Target, a bacterial Dps family DNA-binding stress response protein: MSATTTLKEQVLTTLKREQANAVVMYLNYKKYHWLTYGPLFRDLHLLFEEQGSEVFAMIDELAERSLMLDGQPVADPADYLKVATVTPSSGQLTVKQMIEEAIANHELIITEMHQDAEIATEAGDIGTADLYTRLVQTHQKHRWFLKEFLAKGDGLVS

Starting minibinder: QTILEQVEEAIEELERAYRENGGRSMDIFFALVMALMFKAYLEENGDDDDDEGLQEELRQLLAFVAEALQ

The target site has a nonpolar stretch (Val23, Tyr26, Leu27, Phe56, Ile59) and a neighbouring patch around Pro77, Tyr80 and Leu81. Beside them lie Lys30, Lys31, Trp34 and a loop from Pro88 to Gln92. The binder meets this mainly with its second and third helices. All structures and binding effects here come from computation, not experiment.

We start with Y18L/L36F. Binder Tyr18, in helix 1, rests on target Pro77, and Leu36, in helix 2, on Pro77 and Ala78. Upon these mutations, the complex is predicted to form less readily. Phe36 keeps those contacts, but Leu18 loses the proline, and binder Phe30 and Met37 give up some contact too. Aromatic rings suit proline, so losing the tyrosine may be the cost.

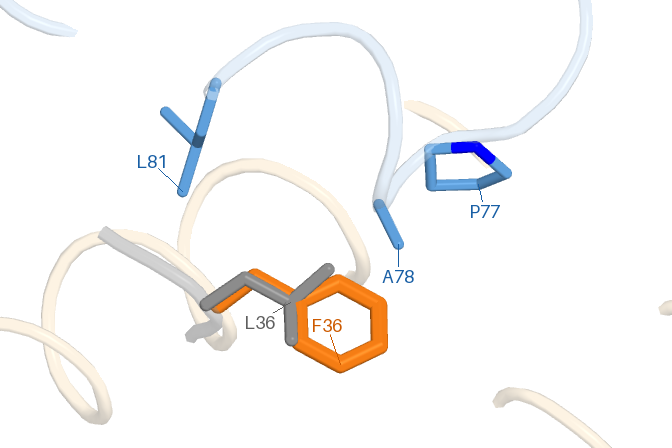
L36F by target Pro77, Ala78 and Leu81, with the old side chain gray, the new one orange and the target blue. Here and below, any dashes link polar atoms that lie close in one sampled model; the description keeps to bonds found in a majority of the models.

Next is V33F/G53K. Binder Val33 sits against target Leu27 and Pro77, while Gly53 grazes Gln92. The predicted interaction suffers badly, and the model cannot place the binder reliably. I suspect the ring is too big for the valine's space, though the lysine could contribute.

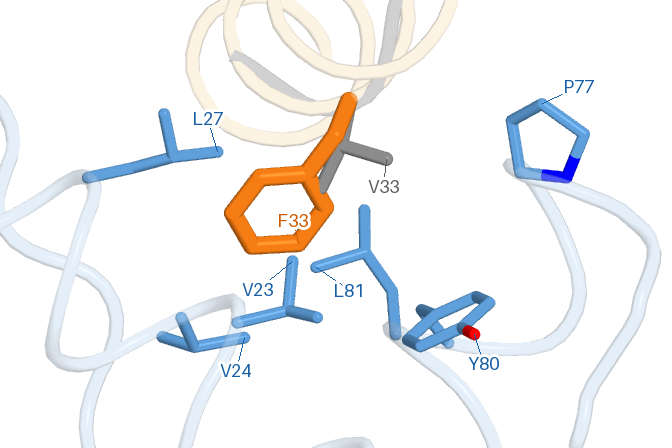
V33F, overlaid on the earlier pose, among target Val23, Leu27, Pro77 and Tyr80.

F29M changes a helix 2 residue touching target Val23, Pro77 and Tyr80. The way I see it, this is a large gain for predicted binding, and it becomes the current lead. Met29 keeps Pro77 and Tyr80, binder Val33 reaches Tyr80, and Tyr18 hydrogen-bonds to the target's Ala75 backbone, although Leu36 loses its contacts. A flexible side chain probably lets the helix settle better than a rigid ring does.

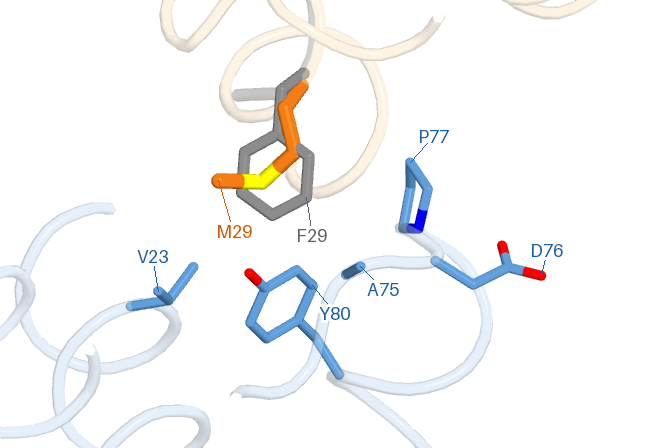
F29M near target Val23, Pro77 and Tyr80.

In A40Q/E56R, binder Ala40 starts with no lasting target contact and Glu56 lies against target Leu35. With this pair, the modelled complex forms more readily, so both are carried forward. Gln40 brushes target Leu81 and Pro88, and Arg56 stays on Leu35. Those small changes don't clearly explain the gain or show which mutation supplies it.

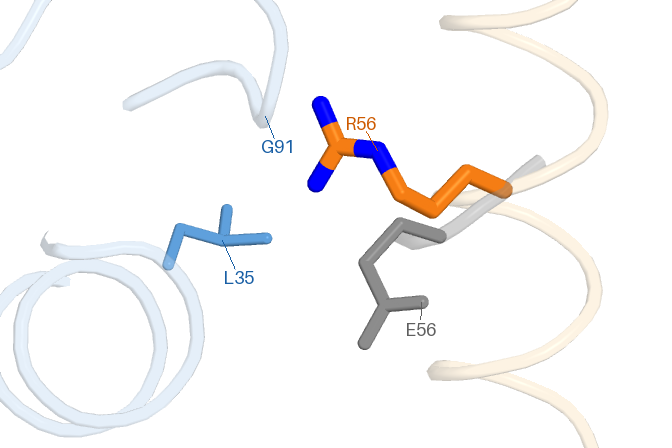
E56R beside target Leu35 and Gly91.

Then comes V33F/D51E. Binder Val33 now touches target Leu27, Pro77 and Tyr80, and loop residue Asp51 skims Gln92. The computed interaction suffers severely, with no trustworthy binding arrangement. Phe33 has now fared this way with different partner mutations, which strengthens the case for crowding.

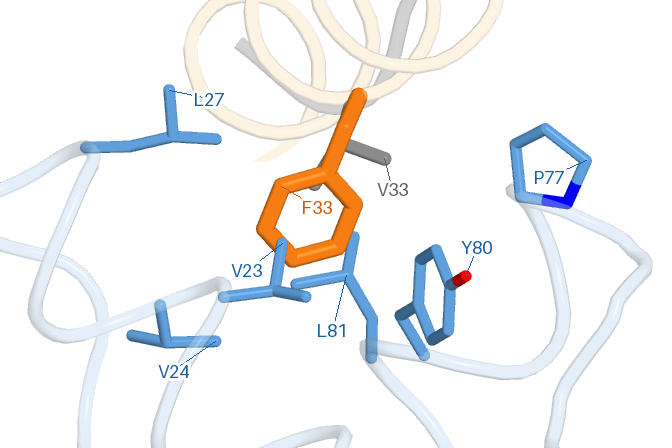
V33F among target Val23, Leu27, Pro77 and Tyr80.

F30Y/F64L alters two binder rings. Phe30 nestles among target Val23, Tyr26, Leu27, Phe56 and Ile59, and Phe64, in helix 3, covers Leu27, Lys30 and Trp34. I read this as a large loss for predicted binding. The placement becomes uncertain, perhaps because a hydroxyl enters a greasy pocket, or because leucine covers Trp34 poorly.

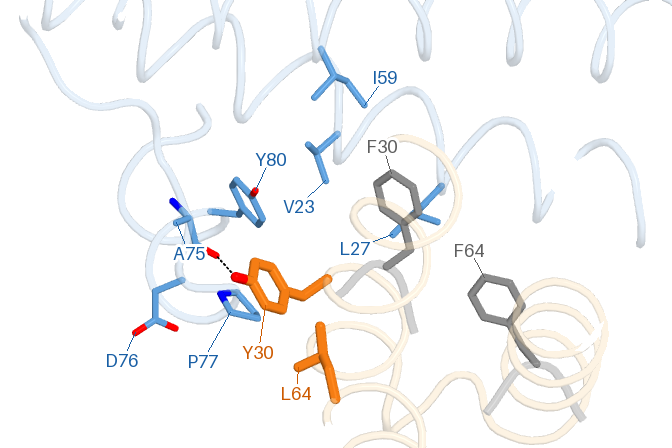
F30Y/F64L, with target residues including Val23, Leu27 and Ile59.

L54Q replaces a helix 3 leucine leaning on target Gln92. After the swap, the complex is expected to form about as readily, and the lead stays. Gln54 makes no persistent contact, so that touch seems dispensable.

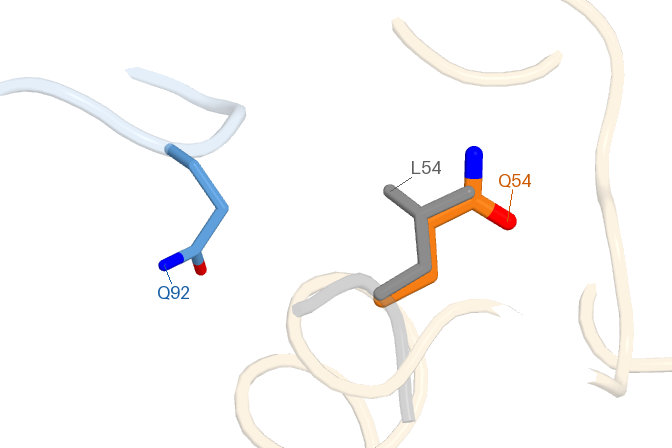
L54Q next to target Gln92.

For S25N/R56M, binder Ser25 is a loop residue with no regular target contact, and Arg56 lies on target Leu35. The predicted interaction is essentially unaffected, and neither mutation is kept. Asn25 stays clear, while Met56 still meets Leu35, suggesting that a positive charge isn't required there.

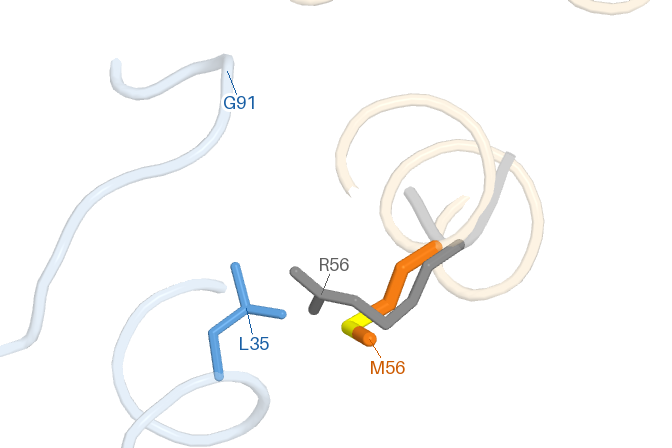
R56M beside target Leu35 and Gly91.

Now take M26L/M29Q/L54G/Q55R. Binder Met26 grazes target Asp60, Met29 contacts Pro77 and Tyr80, Leu54 meets Gln92, and Gln55 has no stable partner. To my eye, this is a loss for modelled binding. Gln29 keeps Pro77 and hydrogen-bonds to Tyr80, but Leu26 and Arg55 engage nothing, Gly54 hardly reaches Gln92, and binder Phe30 loses target Ile59. The hydrogen bond may not repay the lost nonpolar packing, or glycine may weaken the helix.

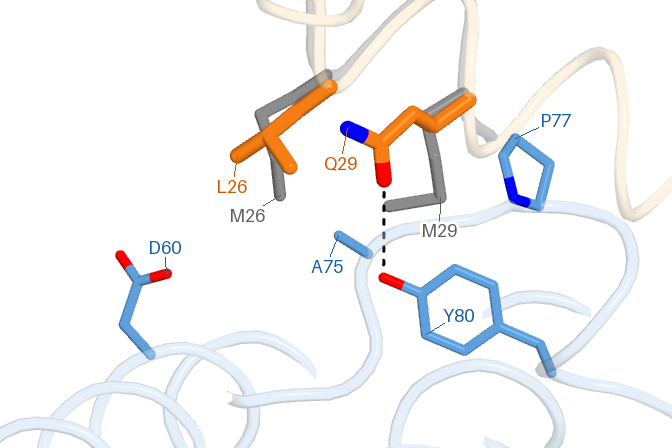
M29Q and M26L with target Asp60, Ala75, Pro77 and Tyr80.

Y18F/F30M/Q40L/L54N involves binder Tyr18 on target Pro77, Phe30 in the pocket by Val23, Gln40 near Leu81 and Pro88, and Leu54 on Gln92. Upon these changes, the complex is predicted to form far less readily. No dependable pose emerges. Methionine may fit the pocket poorly, and Phe18 lacks the hydroxyl that could bond to Ala75, but the causes can't be separated.

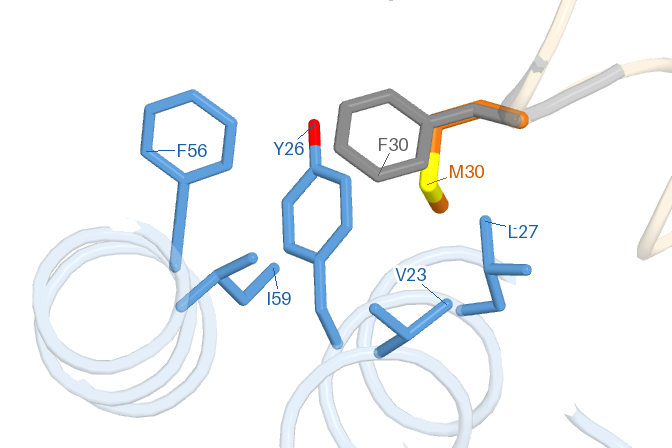
F30M, overlaid on the earlier pose, amid target Val23, Tyr26, Leu27, Phe56 and Ile59.

L32A trims a helix 2 residue touching target Pro77. The computed interaction is about unchanged, so the lead stands. Ala32 still reaches the proline, and binder Leu36 gains that contact as Met29 loses it. A methyl group appears to be enough here.

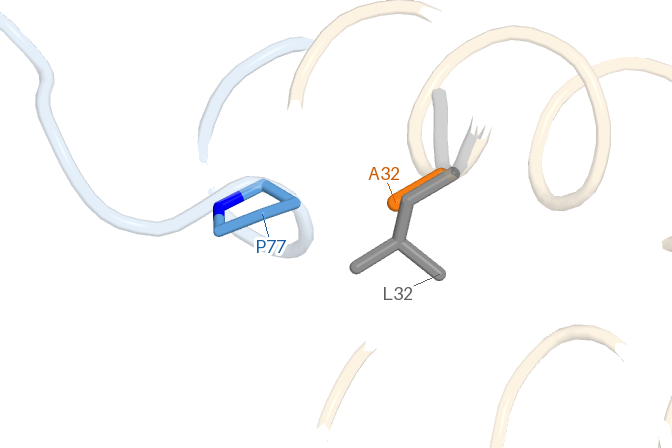
L32A beside target Pro77.

The next round is F30L/L32A/D47V/L54Q. Binder Phe30 fills the pocket by target Val23, Leu32 touches Pro77, loop residue Asp47 has no settled contact, and Leu54 meets Gln92. I'd call this a gain for predicted binding, and all four mutations enter the current lead. Leu30 keeps the pocket contacts except Ile59, and binder Met29 and Val33 pick up Val23, with Met29 leaving Pro77. Ala32 stays on Pro77, Gln54 skims Gln92, and Val47 remains unengaged. L32A and L54Q were each neutral alone, so my guess is that compact leucine lets the helix sit closer, though F30L isn't isolated.

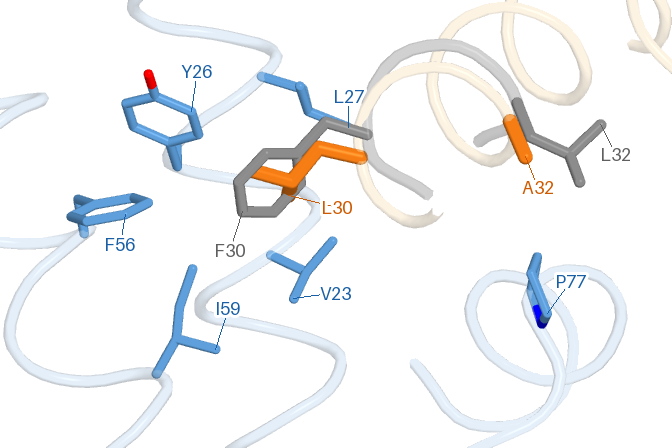
F30L and L32A with target Val23, Tyr26, Leu27, Phe56, Ile59 and Pro77.

F64Y adds a hydroxyl to the binder ring covering target Leu27, Lys30 and Trp34. With it, the modelled complex forms about as readily, and it isn't adopted. Tyr64 keeps the same contacts, so the ring is probably what counts.

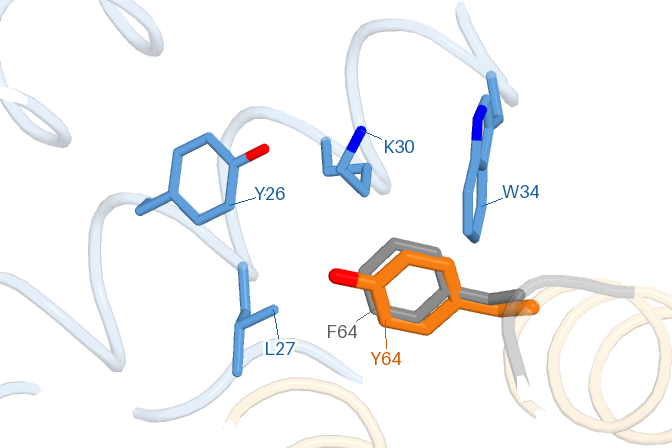
F64Y against target Tyr26, Leu27, Lys30 and Trp34.

In M34Q/M37I/F38T/R56L, binder Met34 starts on target Leu27, Lys31 and Trp34, and Met37 on Leu27, Leu81 and Pro88. Phe38 brushes Ser90, and Arg56 brushes Leu35. The predicted interaction suffers. Gln34 keeps only Leu27, Ile37 loses Leu27, Thr38 disengages, and Leu56 contacts the target only lightly. Binder Glu57 also loses its hydrogen bond to target Ser90. The methionines' long nonpolar reach is likely missed.

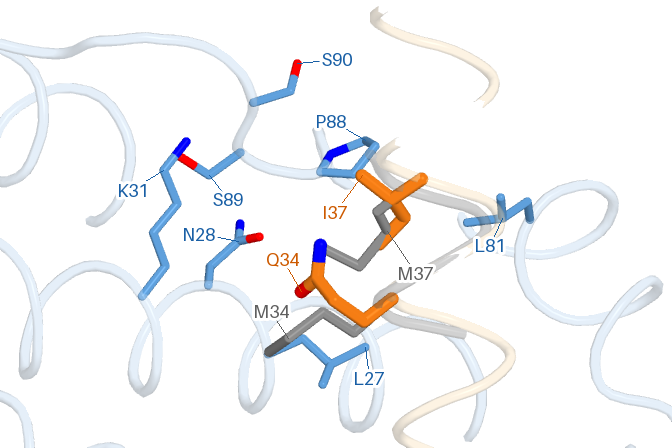
M37I and M34Q near target Leu27, Lys31, Leu81, Pro88 and Ser90.

L30R changes the binder leucine held by target Val23, Tyr26, Leu27 and Phe56. As I see it, this is a large loss for computed binding, leaving no credible pose. The likely reason is the cost of burying a long, charged side chain in a nonpolar pocket.

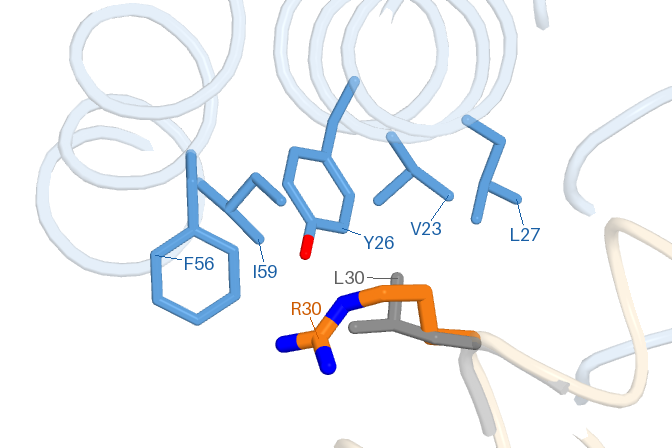
L30R, overlaid on the earlier pose, amid target Val23, Tyr26, Leu27, Phe56 and Ile59.

M34A/F64Q changes binder Met34 and Phe64, which both touch target Leu27 and Trp34 and reach Lys31 and Lys30, respectively. Upon these mutations, the complex is expected to form less readily. Ala34 keeps only Leu27, Gln64 just grazes it, and binder Glu57 loses its hydrogen bonds to target Ser90 and Gly91. Uncovering Trp34 plausibly loosens this whole side.

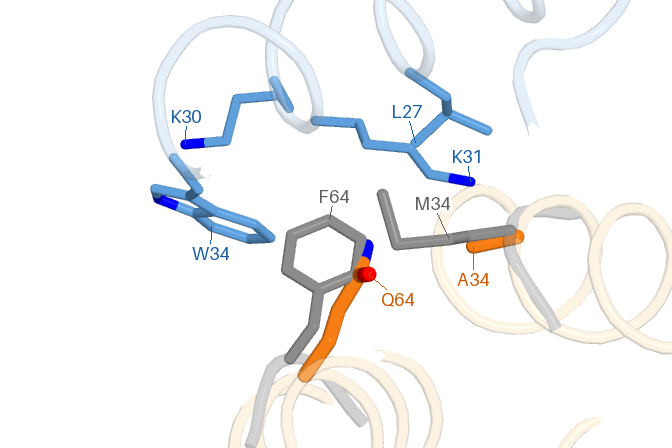
M34A and F64Q with target Leu27, Lys30, Lys31 and Trp34.

The best design overall carries F29M/F30L/L32A/A40Q/D47V/L54Q/E56R. It is predicted to bind far better than the start, with a confidently modelled interface.

Final sequence: QTILEQVEEAIEELERAYRENGGRSMDIMLAAVMALMFKQYLEENGVDDDDEGQQRELRQLLAFVAEALQ

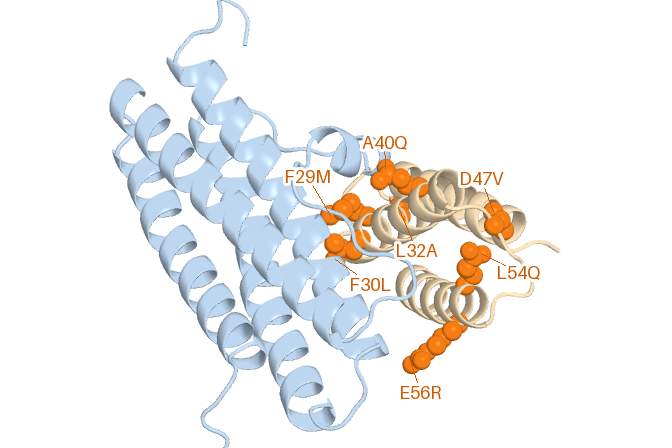
The final complex, target pale blue and binder pale orange, with side chains that differ from the start as orange spheres.

For this target, the predictions favor a well-fitted nonpolar face on helix 2. That means flexible methionine at binder position 29 against target Val23 and Tyr80, leucine at 30 in the pocket, and a small valine at 33. Long nonpolar side chains at 34 and 37 span the target from Trp34 across Leu27 to Pro88, and an aromatic ring at 64 helps cover Trp34.

At the edges, the favored design keeps binder Tyr18 on target Pro77 and the Ala75 backbone. It also keeps Glu57, which forms a salt bridge with target Lys31 and hydrogen bonds to Ser90 and the Gly91 backbone, though it was never mutated. Binder positions 32, 54 and 56 look more forgiving.

The clearest thing to avoid is arginine at binder position 30. On evidence from combined mutations, I would also avoid tyrosine or methionine there, a bulky ring at 33, and short or polar replacements for Met34 and Phe64.